The target is the chemotaxis protein CheX from Synergistales, possibly just one domain of it. The site is a mostly helical surface with adjoining loops, where hydrophobic side chains sit among acidic ones, and the binder is a nanobody. Every structure and outcome here comes from computer prediction, with nothing measured in an assay.

Target sequence: MSEDKKALVMQAICDGFLSIAKDLGERDFSPQSDDQPIGQDKIAVILSMISEDESMRGRFLFEGDAAQIKDLAEGMNGETLSDRAEVFFSVGEFANMVCGKAVTVVNNAYKGTNFRLTPPAIFSGTNMEITTPSVQSTELKYSGPVGLVRIDVGFEGV

Starting nanobody: EVQLQASGGGLVQPGGSLRLSCAASGITTILVFLSWYRQAPGKQREVVATISFSGIIRYQDSVEGRFTISRDMAKNTVYLQMNSLKPEDTAVYFCNAKPFGSGVDKYWGQGTQVTVSS

Predicted complex (target, then binder):
Amino acid sequence: MSEDKKALVMQAICDGFLSIAKDLGERDFSPQSDDQPIGQDKIAVILSMISEDESMRGRFLFEGDAAQIKDLAEGMNGETLSDRAEVFFSVGEFANMVCGKAVTVVNNAYKGTNFRLTPPAIFSGTNMEITTPSVQSTELKYSGPVGLVRIDVGFEGV
Amino acid sequence: EVQLQASGGGLVQPGGSLRLSCAASGITTILVFLSWYRQAPGKQREVVATISFSGIIRYQDSVEGRFTISRDMAKNTVYLQMNSLKPEDTAVYFCNAKPFGSGVDKYWGQGTQVTVSS
Repeated sequence: MSEDKKALVMQAICDGFLSIAKDLGERDFSPQSDDQPIGQDKIAVILSMISEDESMRGRFLFEGDAAQIKDLAEGMNGETLSDRAEVFFSVGEFANMVCGKAVTVVNNAYKGTNFRLTPPAIFSGTNMEITTPSVQSTELKYSGPVGLVRIDVGFEGV
Repeated sequence: EVQLQASGGGLVQPGGSLRLSCAASGITTILVFLSWYRQAPGKQREVVATISFSGIIRYQDSVEGRFTISRDMAKNTVYLQMNSLKPEDTAVYFCNAKPFGSGVDKYWGQGTQVTVSS
């Protein structure tokens, strides 16, 4: 994948994340300037962006403090959530919306690419560590209203 | 304002099938979640199935494998295909829409009665 396509994907993901979160009841995220790690209680979402001919693959990882992820899920629903499965379902849709907005931008700029998304996989746990060791990636860290999140995007074959 | 019109309820024998429809009108924003709920007499309303805007689907455990939620984007209509119906599926079924954004409005359709009885 060309560096120009990678840069556009990253910019579109960042813009989409900030815009969608803002539209969920003015949830403002700002770049994290310190090295504070996401807390021990985490929720993460992984999905892939795959071009129509499958020659280009991007991997999207969205991870955060469980409280911040739950806050986003509640924004998606317009109500508090007590069911953990509903939080997982909702944050999966959040990731789809962010990545869906981003791939639309890229597909319009680079006709014929036609990225599609794989179904999101959601993980939760205490002290879990999620890495993407065989993929060069770019990480963006954000402070949100009630916790930290990070976005990690990698591209295969780079 | 979004308005939801649910239909397709009725009386059916155990093992039978019904298809519920919910037509949406007045849509001015993305509907992030479209759901079917049901309420049996003396019970709390419960979510049965949900389809999101991006197309991911969640079912209540007791209906998974028997019920199928789907939609027709051109008609702004969501469906619930109910197969292998059991007496415990007897309830009033409601459709629900959750808009994207900071909306406090969740939209509910009128209920449609489903009765599974021999």

Numbering runs sequentially along each chain, without an antibody scheme. In the starting model, the binder's F33 in CDR1 lies against target M76, N77, F89, S90 and E93. CDR2 covers target F89 and E93, while CDR3 reaches the N77 to E79 stretch and the region around D23. Each design is built on the best one so far, which I call the working design.

S102->D in CDR3 is predicted to bind far more weakly than the starting design. The binder's S102 makes a backbone-to-backbone hydrogen bond with target D23, and with aspartate there is no reliable model of the complex. Placing a negative charge beside D23 could be the trouble, as could the extra size.

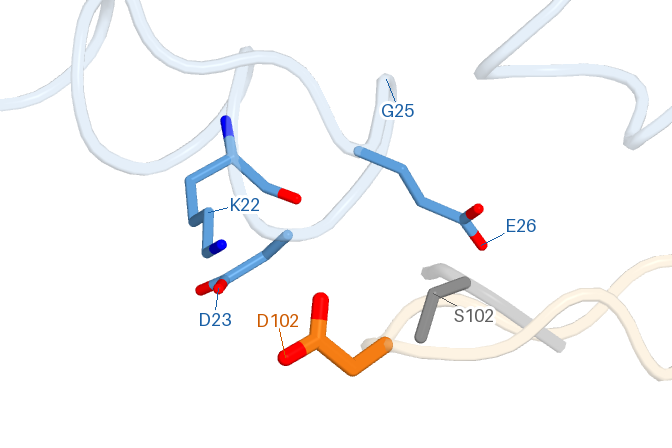
S102->D near target D23 and E26, with the old side chain gray, the new one orange and target residues blue. Each close-up shows one of several predicted models, with close polar atoms joined by dashes; the text counts only contacts that most of the models share.

For F33->L in CDR1, the prediction comes out much worse. The ring spans five target residues, including M76 and F89, and the leucine version cannot be placed with confidence. Leucine is still hydrophobic, but presumably lacks the broad, flat face that suits this spot.

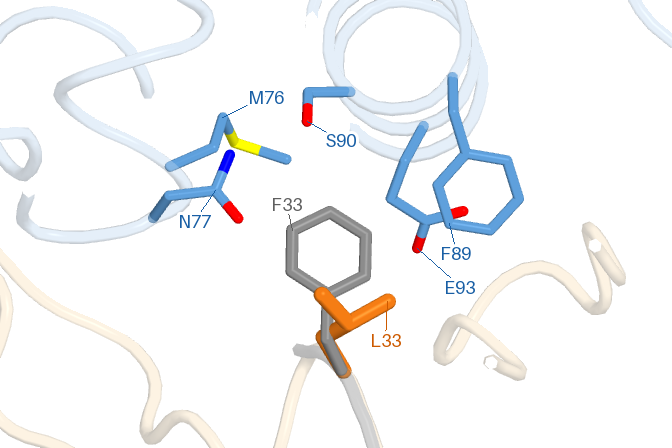
F33->L laid onto the earlier design's pose, with target M76, N77, F89, S90 and E93.

Carrying S52->A and I57->Y in CDR2, the binder is expected to attach more firmly. Position 52 gives up a hydrogen bond to target E93, but alanine still rests against that residue and adds contact with F89. Position 57 only grazes F89 either way. A methyl group beside an aromatic ring is a plausible gain, though the two replacements cannot be credited separately. Both go into the working design.

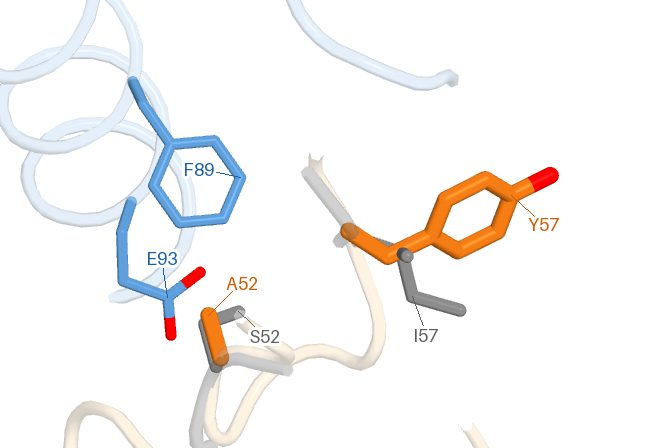
S52->A and I57->Y with target F89 and E93.

F53->Y in CDR2 is likely about level with the working design in the prediction. The phenylalanine hardly reaches target E93, while the tyrosine version has a backbone hydrogen bond to it. That extra bond brings no apparent benefit, so F53 stays.

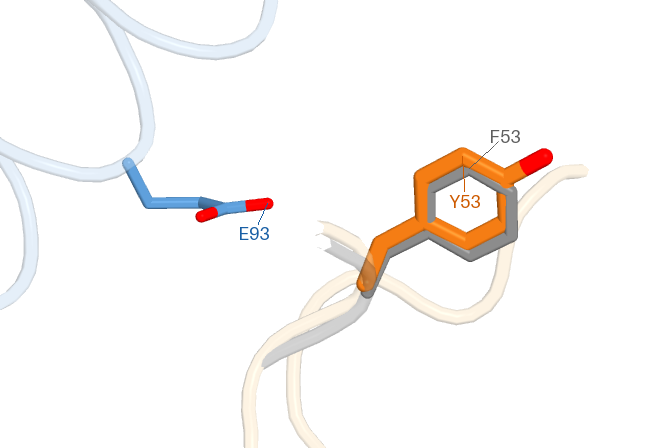
F53->Y beside target E93.

The short version for R58->Q in CDR2 plus K98->G in CDR3: much poorer predicted binding. The binder's R58 forms a salt bridge with target D83 and lies along A85 and F89. Its K98 hydrogen-bonds to target N77 and pairs with E79 and E86. The variant has no dependable pose. Removing two positive charges from an acidic interface is a reasonable explanation, but the share of each is unknown.

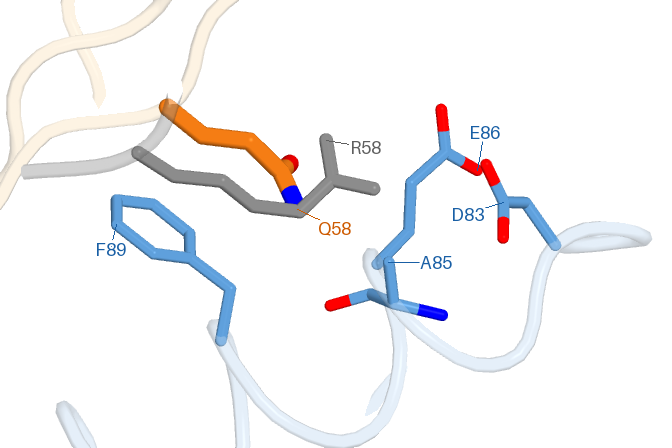
R58->Q with target D83, A85, E86 and F89.

With F53->Y and S54->N together in CDR2, the model has the binder holding on far less avidly. Its S54 hydrogen-bonds to target E93 and N96, and the double replacement leaves the binding geometry uncertain. Since F53->Y alone is neutral, suspicion falls on the asparagine or on the combination. The amide may be poorly shaped to take over serine's bonds.

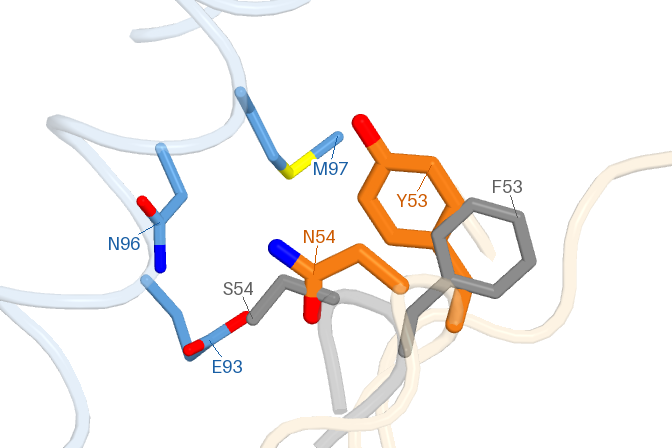
S54->N and F53->Y near target E93, N96 and M97.

Against the working design, I56->Y in CDR2 gives weaker predicted binding. Isoleucine nestles against target F89, E93 and P120, whereas tyrosine keeps F89 and P120 but loses E93. The compact, branched side chain seems to fit this space better than a long ring does.

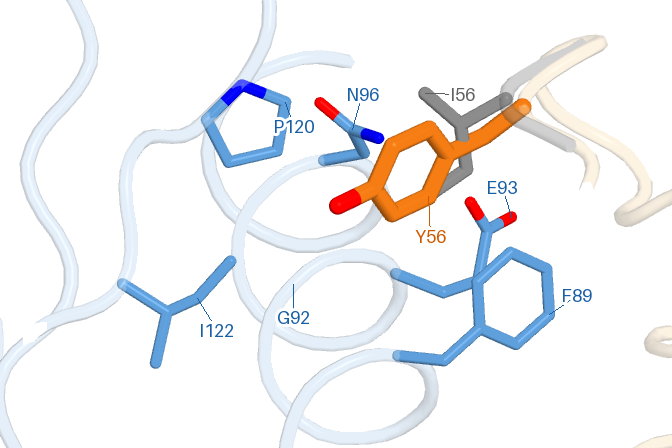
I56->Y among target F89, G92, E93, N96, P120 and I122.

Y57->F in CDR2 computes as roughly equivalent. Both rings merely brush target F89, so the hydroxyl appears to matter little here. The working design keeps Y57.

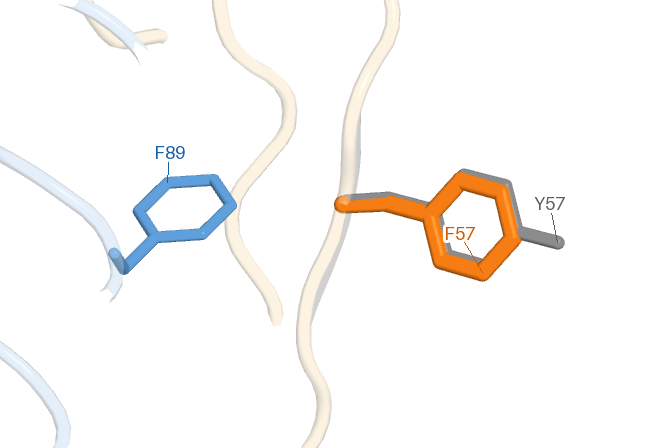
Y57->F beside target F89.

Carrying K98->H in CDR3, the binder should attach less firmly, according to the model. Histidine still touches target N77 and hydrogen-bonds to the backbone of M76 and N77, but the salt bridges to E79 and E86 disappear. The binder's F33 also loses contact with N77. A shorter, mostly uncharged side chain probably cannot stand in for lysine among these glutamates.

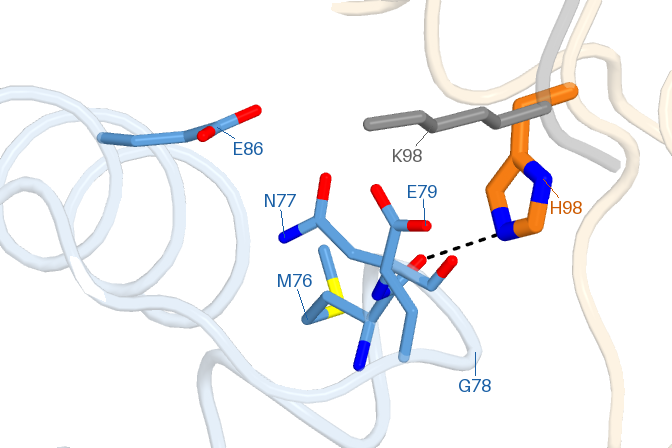
K98->H with target M76, N77, G78, E79 and E86.

R58->G in CDR2 is predicted to fall far below the working design. Glycine loses the salt bridge to target D83 and the contact with A85, and scarcely meets F89. The effects spread: the binder's K98 loses its hydrogen bond to N77 and its bridge to E79, and its F100 leaves I20. New contacts with target L24, E26 and E86 do not compensate. This suggests that the arginine helps set the position of the whole nanobody.

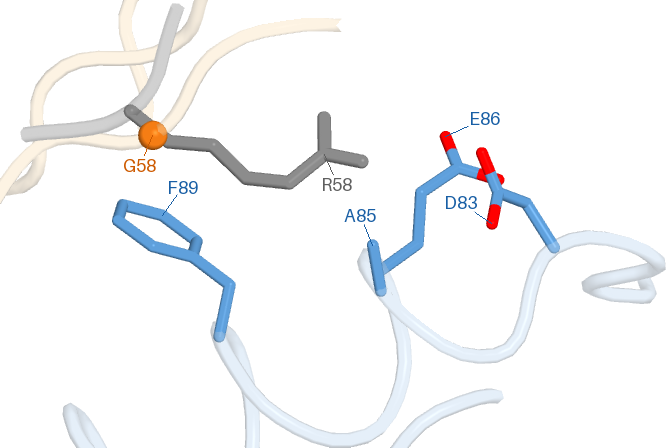
R58->G with target D83, A85, E86 and F89.

The short version for F33->W in CDR1: a large drop in expected binding. Tryptophan touches the same five target residues as phenylalanine, yet the binder's K98 loses its hydrogen bond to N77 and its salt bridge to E79. The bigger ring may crowd that lysine out of position. Taken with the leucine result, this points to a space closely matched to phenylalanine.

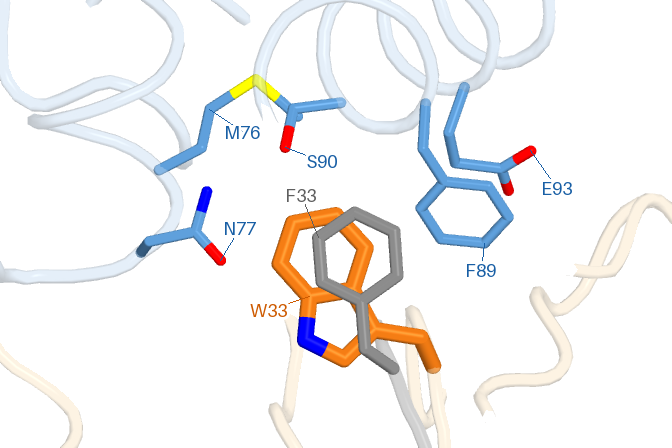
F33->W against target M76, N77, F89, S90 and E93.

With A52->R in CDR2 and S102->R in CDR3, the binder may well bind much less avidly, as modelled. Its A52 sits against target F89 and E93, and its S102 bonds to the backbone of D23. With both arginines, no trustworthy complex emerges. Positive charge near acidic residues sounds attractive, but there may be no room for it, and either replacement could be responsible.

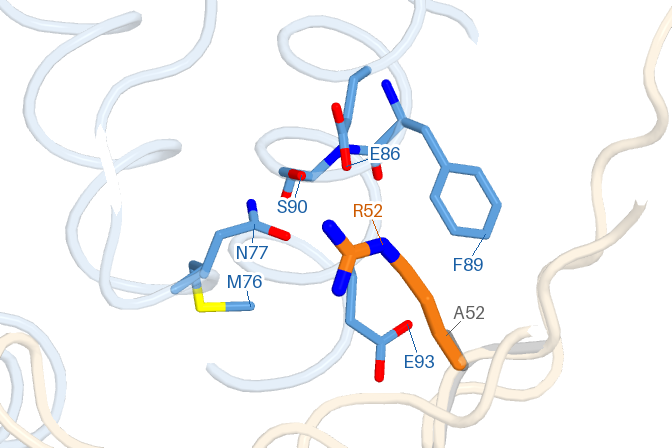
A52->R laid onto the earlier design's pose, with target M76, N77, E86, F89, S90 and E93.

Compared with the working design, V32->Y in CDR1 is much weaker in the prediction. Valine sits at the fringe of target M76, E93 and M97, while tyrosine makes real contact with L24, M76 and M97. However, the binder's F100 loses L24, and K98 again loses its hydrogen bond to N77 and its bridge to E79. The new ring seems to win its contacts by displacing CDR3.

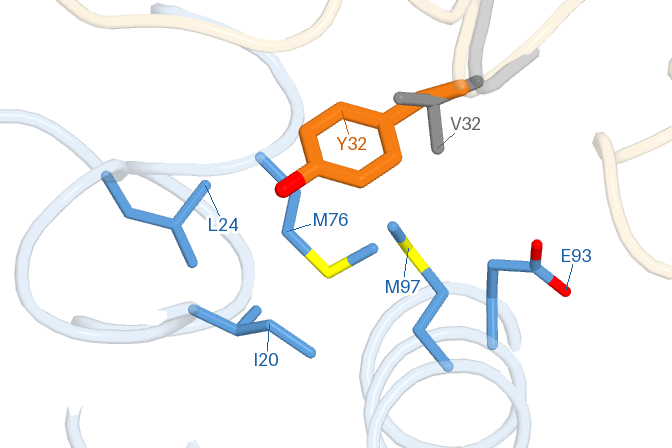
V32->Y among target I20, L24, M76, E93 and M97.

S54->H in CDR2 comes out better in the calculation. Histidine keeps both the backbone and side-chain hydrogen bonds to target E93 and gives up the one to N96, while its contact surface extends from N96 to E93 and M97. The imidazole probably helps by combining a polar bond with a flat packing face, which asparagine offers less well. H54 joins the working design.

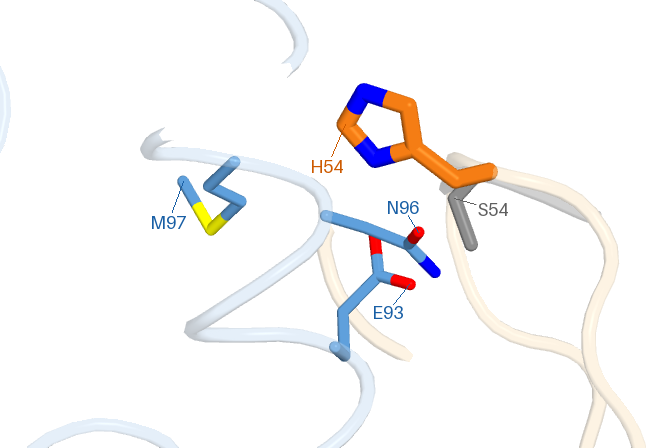
S54->H with target E93, N96 and M97.

Carrying V32->A in CDR1 and I56->L in CDR2, the binder is predicted to attach far less firmly. Alanine has no steady contact with the target, and leucine keeps target F89 and P120 but trades E93 for G92. The binder's F33 loses M76, N77 and S90, while CDR3 finds new contacts at M76 and E26. The interface appears to rearrange at the expense of F33, though neither replacement can be singled out.

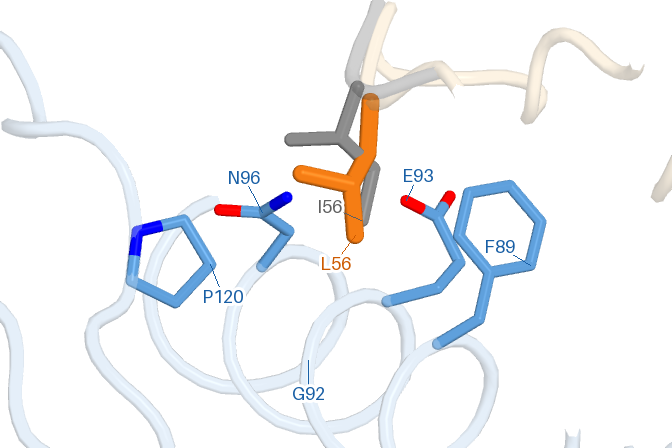
I56->L with target F89, G92, E93, N96 and P120.

For F33->R in CDR1 with I56->L in CDR2, expected binding is well below that of the working design, by a large margin. Both original side chains lie against target F89 and E93, and without them the model cannot settle on a pose. Arginine looks a poor match for M76 and F89, but I56->L also appears in the previous design and may contribute.

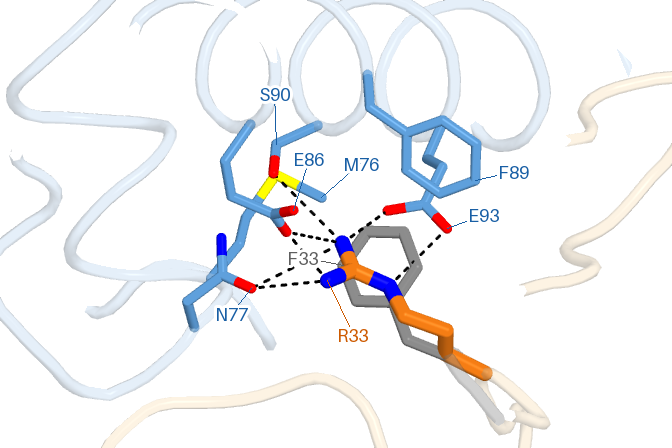
F33->R laid onto the earlier design's pose, with target M76, N77, E86, F89, S90 and E93.

The best design overall carries S52->A, S54->H and I57->Y, all in CDR2. It is predicted to bind far better than the start, and its interface is modelled with confidence.

Final nanobody: EVQLQASGGGLVQPGGSLRLSCAASGITTILVFLSWYRQAPGKQREVVATIAFHGIYRYQDSVEGRFTISRDMAKNTVYLQMNSLKPEDTAVYFCNAKPFGSGVDKYWGQGTQVTVSS

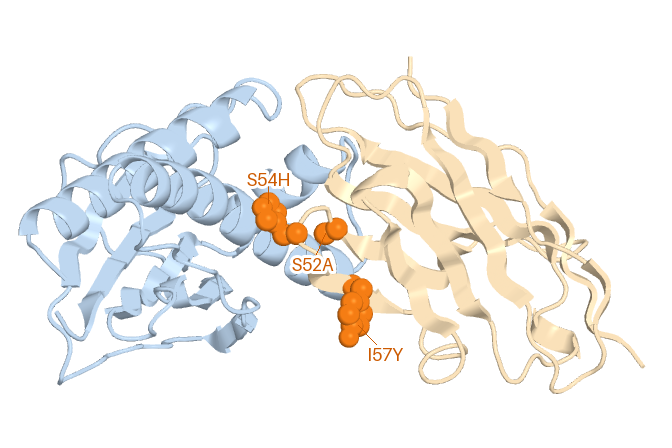
The whole final complex, with the target pale blue, the binder pale orange and side chains that differ from the start as orange spheres.

So what does this target want? The predictions favor close packing around its F89 and E93, with phenylalanine at binder position 33 and isoleucine at 56. Alanine suits 52, although its gain is only seen together with Y57. Histidine at 54 bonds to target E93 while covering N96 and M97. At 53 and 57, phenylalanine and tyrosine do about equally well.

Around that core, the models favor long, positive side chains where they can reach the target's acids: binder R58 for D83 and binder K98 for N77 and E79. The binder's F100 covers target I20, L24 and M97, and its K106 also pairs with E79, though neither is varied here. Valine at 32 and serine at 102 fare better than the alternatives tried.

The predictions argue against changing the ring size at 33, adding bulk at 32 or 56, removing the charge at 58 or 98, and adding charge just because an acidic residue is close. Be wary of any new contact that costs the binder's K98 its hold on target N77 and E79, because that loss recurs in several of the designs predicted to bind far more weakly.